Tuning a nanobody against a bacterial acyl carrier protein

The starting design is a nanobody that sits against a mostly helical face of its target, a bacterial acyl carrier protein.

Target sequence: MTELRETVRQFILANFLQGEDPSNLTDDTELKESGILDSLSTLKLVSFLEETFKVEFEANDLDAGNLASLASIEKLVRSKQK

Starting nanobody: QVQLVESGGGLVQPGGSLRLSCAASGIILSSYIAGWYRQAPGKQRELVARSLRSRIILYADSVKGRFTISRDNDKSTVYLQMNSLKPEDTAVYYCNIVPINGPGSRSGESWGQGTQVTVSS

Predicted complex (target, then binder):
Amino acid sequence: MTELRETVRQFILANFLQGEDPSNLTDDTELKESGILDSLSTLKLVSFLEETFKVEFEANDLDAGNLASLASIEKLVRSKQK
Amino acid sequence: QVQLVESGGGLVQPGGSLRLSCAASGIILSSYIAGWYRQAPGKQRELVARSLRSRIILYADSVKGRFTISRDNDKSTVYLQMNSLKPEDTAVYYCNIVPINGPGSRSGESWGQGTQVTVSS
Repeated sequence: MTELRETVRQFILANFLQGEDPSNLTDDTELKESGILDSLSTLKLVSFLEETFKVEFEANDLDAGNLASLASIEKLVRSKQK
Repeated sequence: QVQLVESGGGLVQPGGSLRLSCAASGIILSSYIAGWYRQAPGKQRELVARSLRSRIILYADSVKGRFTISRDNDKSTVYLQMNSLKPEDTAVYYCNIVPINGPGSRSGESWGQGTQVTVSS
């Protein structure tokens, strides 16, 4: 839980929020509404998640609700780790 | 040096089809996110389709069900199959690639010079 979510948080900070205050990214930050995830950064995130956690996603997995927050992303990843 | 050359544009009647190609040289295409954008006169460039490898594909709502992005990694080529074309699809179409693994969102982004698609009776 915390290690998976923190790993994702650090990836987002390093790749999409360079130079921004790290406190702007919390467990419940709305990633798509804030503009952090668009169609491009979403696909970069998905590639990272698949490689890091050894899971595979389908296009339907990428619906906005599944990627809405760090918490939602962790839930999605864990659902694929069965 | 990365080079992207689009082809396959032209004049077509409403309801018609076109297949665009983008020959990508100087890269290993499987290491890139590939996409197509378009720009109509007087409008901002807009995303049409984007793919992660050949498996995860995102489309603009205005083209879903009519356009299909695909790729052939061995030929280093990206395609856009456009069916049921409408006058509002008239635009210059640009091929776009971005490395999957790079610093920032758009580092290493490359664009083709574009190919004109005109849908008119």

All structures and binding outcomes here are computed predictions, not measurements. Residues are numbered sequentially along each chain, without an antibody numbering scheme.

The binder's I33 in CDR1 rests on target L40 and L43. In CDR2, R50, L52 and L58 also gather around L43, while R53 and R55 form salt bridges with target E50. CDR3 touches L40 and hydrogen-bonds through its backbone to target K44. Each round makes swaps in the parent sequence, meaning the best design so far.

Are V98M and G102E bad news for binding? Yes, predicted binding suffers badly. In the parent, V98 lies against target L40, and G102 grazes target N15 and K44. The variant has no reliable modelled pose, so contacts cannot show which swap is responsible.

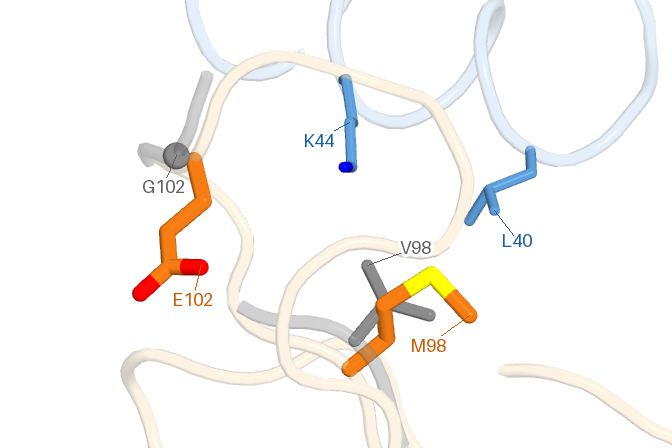
V98M and G102E near target L40 and K44, with old side chains gray, new ones orange and target residues blue. The close-ups each come from a single predicted structure, whose polar contacts are dashed; the text counts only contacts that most of the models share.

What do I100Y and S105F mean for binding? A large predicted reduction. Binder I100 only brushes the target, while the S105 backbone bonds to target K44. Two aromatic rings may crowd CDR3, but there is no trustworthy pose to check.

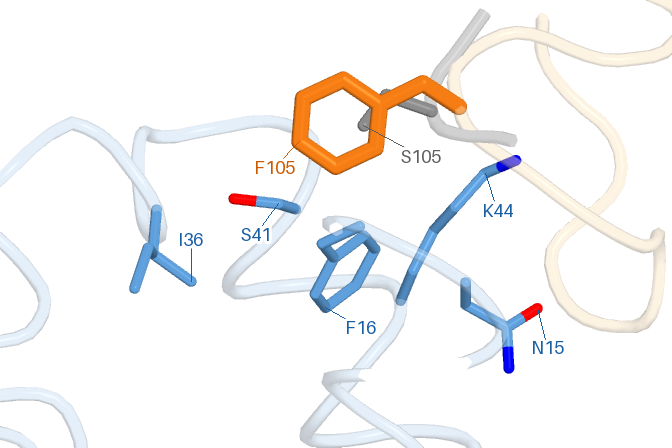
S105F among target N15, F16, I36, S41 and K44.

Do L52F and R53E strengthen, weaken or preserve binding? They weaken it, by this estimate. L52 nestles against target L43, V46 and S47, and R53 pairs with target E50 and E51. Extra bulk or charge repulsion could be the trouble, though the variant's placement is uncertain.

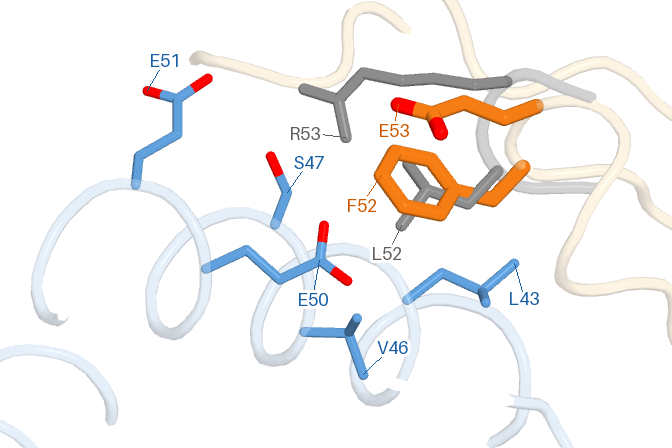
L52F and R53E beside target L43, V46, S47, E50 and E51.

Should S105A go forward? It looks optional, with predicted binding about unchanged. Alanine keeps the backbone bond to target K44, adds one to N15 and touches F16, while binder R106 gains a salt bridge to target D38. These additions bring no clear benefit, and the parent stays.

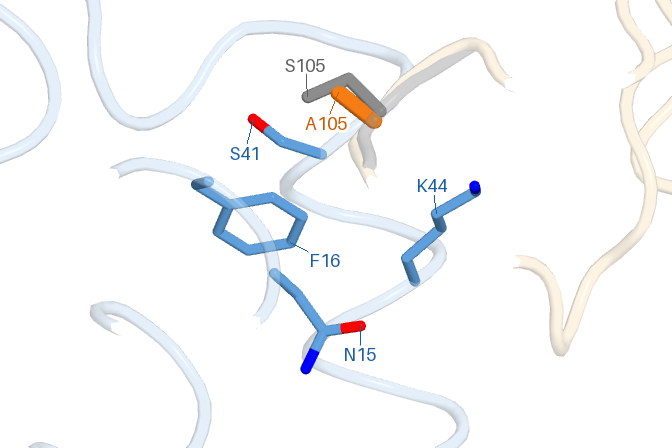
S105A with target N15, F16, S41 and K44.

Will the G102E and S105I variant bind worse? No, it is predicted to bind better. I105 settles against target F16, L40 and S41, and the backbones of binder E102 and P99 gain bonds to target K44. Covering that greasy patch plausibly helps, though neither swap is tested alone. Both enter the parent sequence.

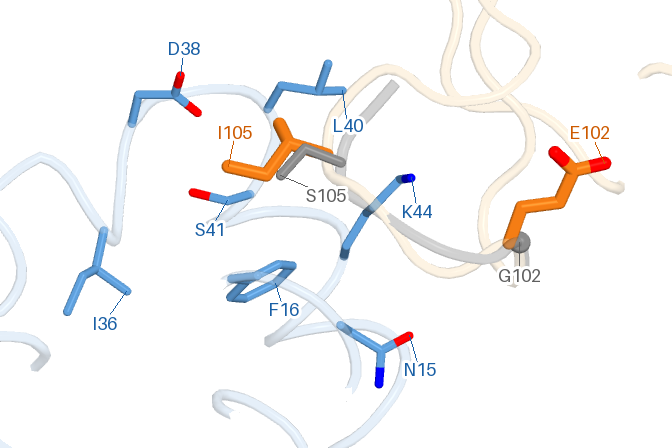
S105I and G102E with target residues including F16, L40, S41 and K44.

What happens if R55I and G104N come in? Predicted binding decreases. Isoleucine gives up R55's salt bridge to target E50 and its hydrogen bond to the F57 backbone, and binder R53 shifts toward F57. N104 loses glycine's backbone bond to target N15. Either set of losses could matter.

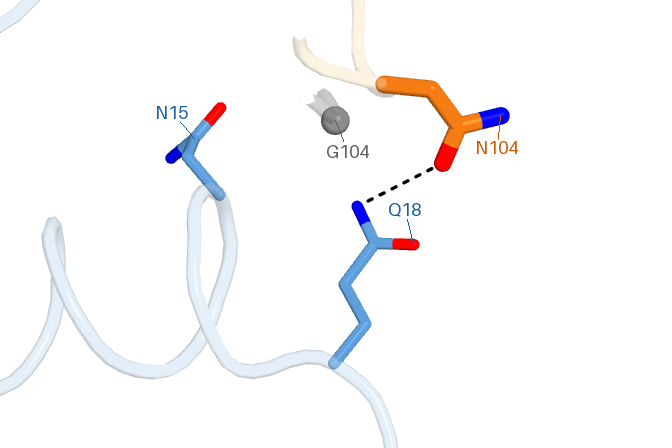
G104N beside target N15 and Q18.

Do I33S and S51L spell trouble? Yes, modelled binding drops sharply. I33 lies across target L40, L43 and K44, whereas S51 hardly reaches L43. Serine may leave the leucines poorly covered, or a larger residue may not fit at 51, but no dependable pose emerges.

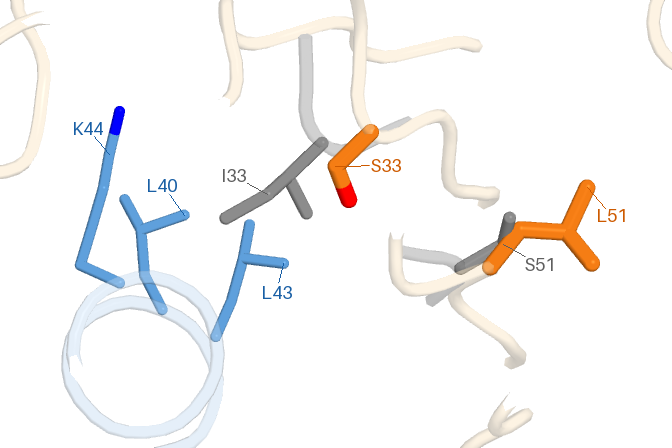
I33S and S51L near target L40, L43 and K44.

What is the consequence of L58W and R106Y? Reduced binding, in the model. Y106 keeps contact with target L40 and hydrogen-bonds to D38. However, W58 loses leucine's hold on target S39 and L43, and binder I56 leaves target F57, suggesting that tryptophan fits poorly here.

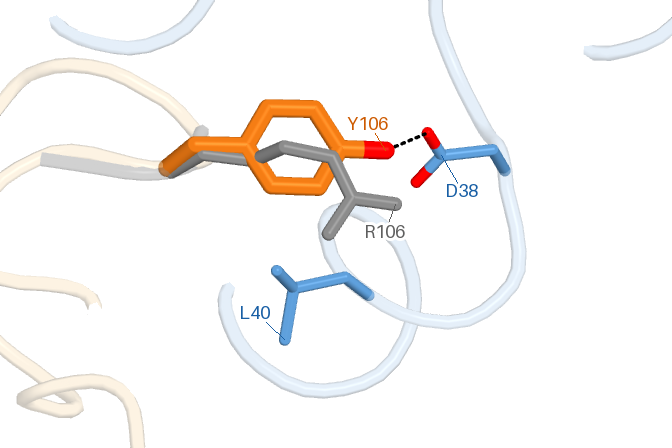
R106Y beside target D38 and L40.

What is the best estimate for R50K with G104M? Weaker predicted binding. K50 still lies against target S39, L40 and L43, though without the hydrogen bond to S39. M104, like asparagine before it, loses the backbone bond to target N15, hinting that the loop depends on glycine's flexibility.

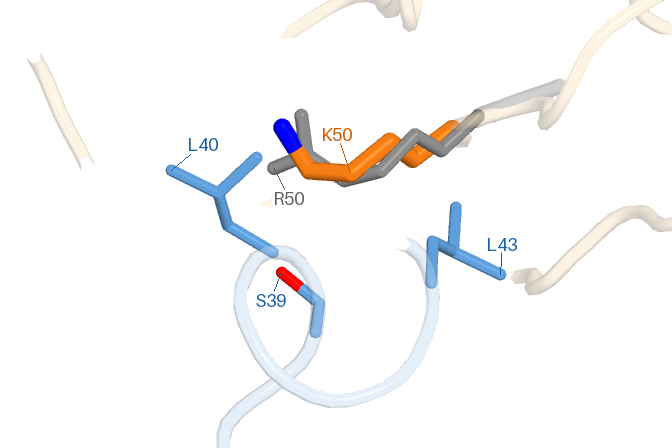
R50K against target S39, L40 and L43.

Is I105L worth carrying forward? No, it is predicted to undermine binding. Leucine touches the same target F16, L40 and S41 and adds a backbone bond to N15. Yet binder E102 loses its bond to target K44, and G104 its bond to N15. Isoleucine's branching close to the backbone may hold the loop in a better shape.

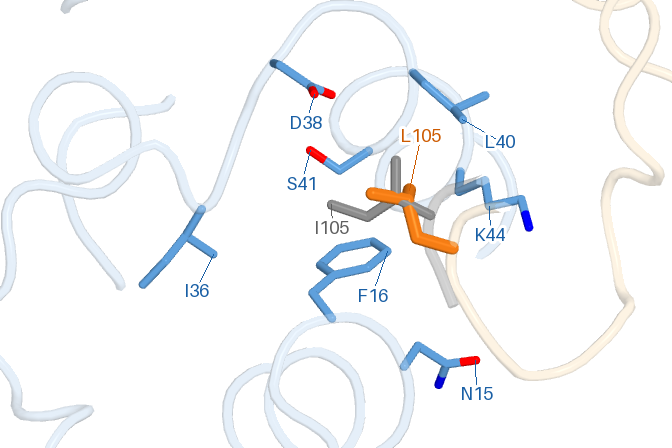
I105L with target residues including N15, F16, L40, S41 and K44.

Is a variant with R55M and I56R going to bind worse? Yes, far worse, by prediction. Methionine cannot replace R55's salt bridge to target E50, and arginine brings a charge to where I56 meets target F57. Both explanations are tentative, since the model cannot place this variant reliably.

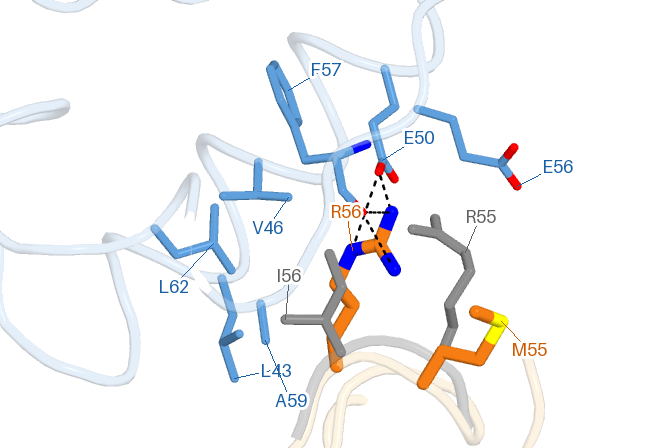
I56R and R55M near target residues including E50, E56, F57 and L62.

Suppose R50M and S51G go in: what happens? Predicted binding increases, and both join the parent sequence. M50 gives up the hydrogen bond to target S39 but lies against S39, L40 and L43. An uncharged, greasy chain probably suits those leucines better. G51 still only skims L43, so any contribution from it may come through loop shape.

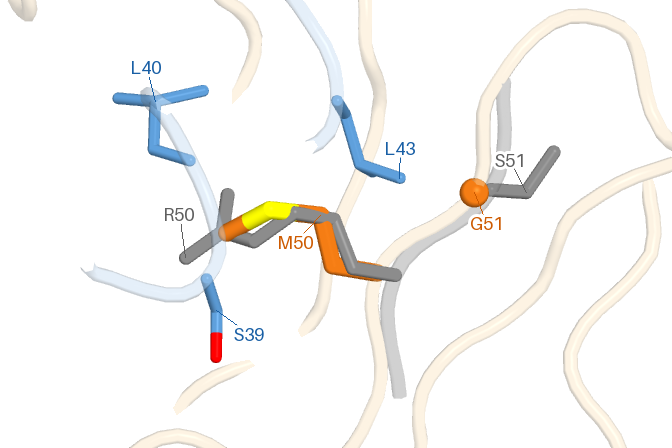
R50M and S51G with target S39, L40 and L43.

Is R53N bad news? No, predicted binding rises, and the swap is kept. Asparagine surrenders the hydrogen bond to target S47 and the salt bridges to E50 and E51. In exchange, binder R55 settles onto target E56, and binder I56 onto target E58 and L62. The shorter side chain seems to let its neighbours sit closer, outweighing the lost bridges.

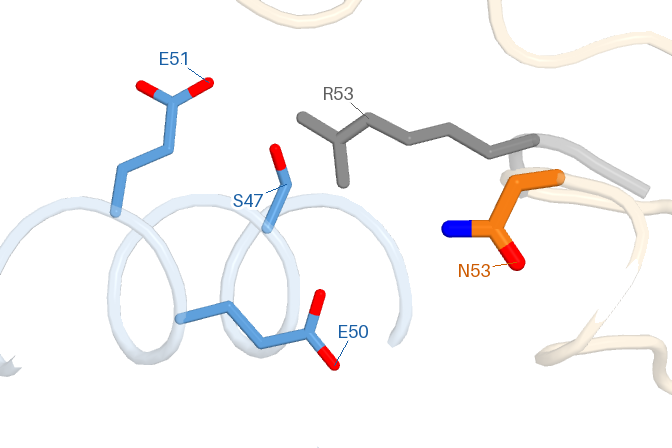
R53N near target S47, E50 and E51.

How do I33M and G51D affect binding? They greatly reduce it in the model. M33 and binder V98 both lose target L40, binder M50 loses target S39, and D51 finds no lasting partner. The hydrophobic centre appears to loosen, though either swap could be the cause.

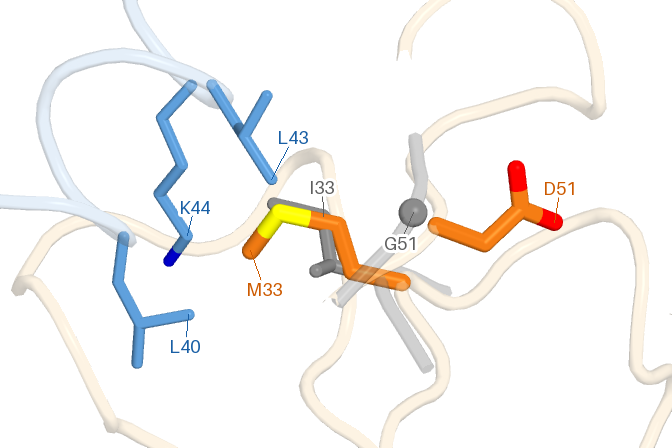
I33M and G51D beside target L40, L43 and K44.

Would P99R and I100G strengthen, weaken or preserve binding? Weaken it greatly, by this estimate. Both positions keep their contacts, but binder L52 slips off target L43, and binder I105 off target S41. Removing a rigid proline while adding a flexible glycine may unsettle CDR3 and shift the whole binder.

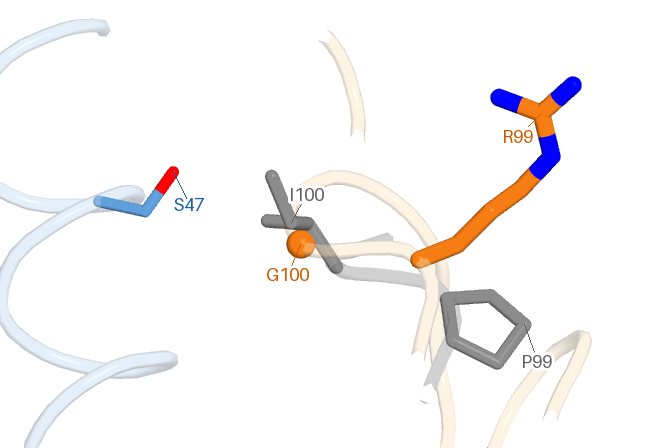
P99R and I100G near target S47.

Should G104Y and R106L be adopted? No, they are expected to hurt binding. Y104 reaches target Q18 but loses the backbone bond to N15, as the other replacements for this glycine do. L106, although hydrophobic, makes less contact with target L40 than the longer arginine.

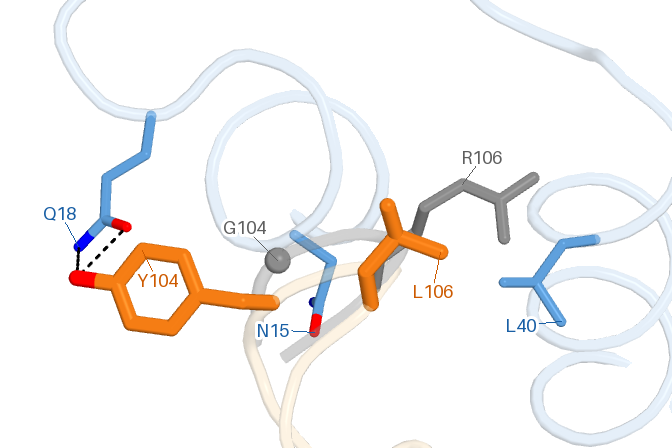
G104Y and R106L with target N15, Q18 and L40.

Will L58G with I100F bind worse? Yes, the prediction is much worse. F100 gains contact with target S47, but G58 has no side chain to cover target S39 and L43. That missing cover probably outweighs the new contact.

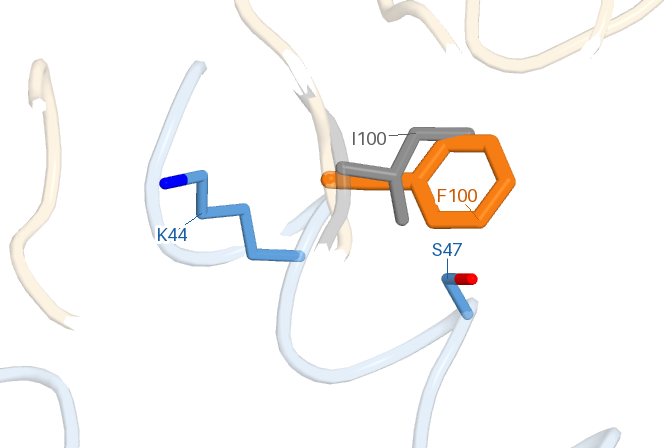
I100F beside target K44 and S47.

What happens with R55Y and P103L? Computed binding falls. Y55 loses arginine's salt bridges to target E50 and E56 and its bond to the F57 backbone, while binder I56 loses target L62. Binder position 103 stays peripheral, so the loss of arginine is the likelier cause.

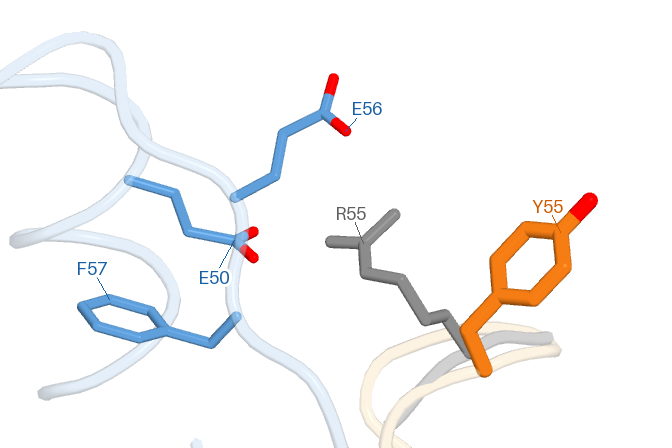
R55Y near target E50, E56 and F57.

The best design overall carries R50M, S51G, R53N, G102E and S105I. It is predicted to bind far better than the starting nanobody, with a confidently modelled interface.

Final sequence: QVQLVESGGGLVQPGGSLRLSCAASGIILSSYIAGWYRQAPGKQRELVAMGLNSRIILYADSVKGRFTISRDNDKSTVYLQMNSLKPEDTAVYYCNIVPINEPGIRSGESWGQGTQVTVSS

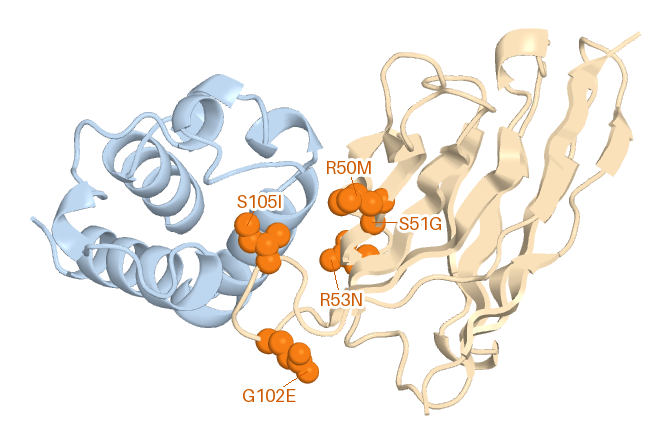
The final complex, with the target pale blue, the binder pale orange and side chains that differ from the start as orange spheres.

The predictions favor a fitted hydrophobic cover over target L40 and L43, supplied by binder I33, M50, L52, L58 and V98, with I105 extending it to target F16. Medium-sized aliphatic side chains suit this surface, and shape matters: even leucine falls short of isoleucine at 105.

At the acidic edge, they favor a positive arginine at binder 55 to pair with target E50 and E56, a hydrophobic isoleucine at binder 56 against target F57 and L62, and a short, neutral asparagine at binder 53. In CDR3, they favor a backbone that meets target K44 through P99, E102, G104 and I105, with glycine at 104 also reaching target N15.

What to avoid is less certain, because most swaps come in pairs. The predictions lean against larger residues at binder 51 or 104, very large or very small ones at 58, removing the charge at 55, and any change that pulls the binder off the target's central leucines.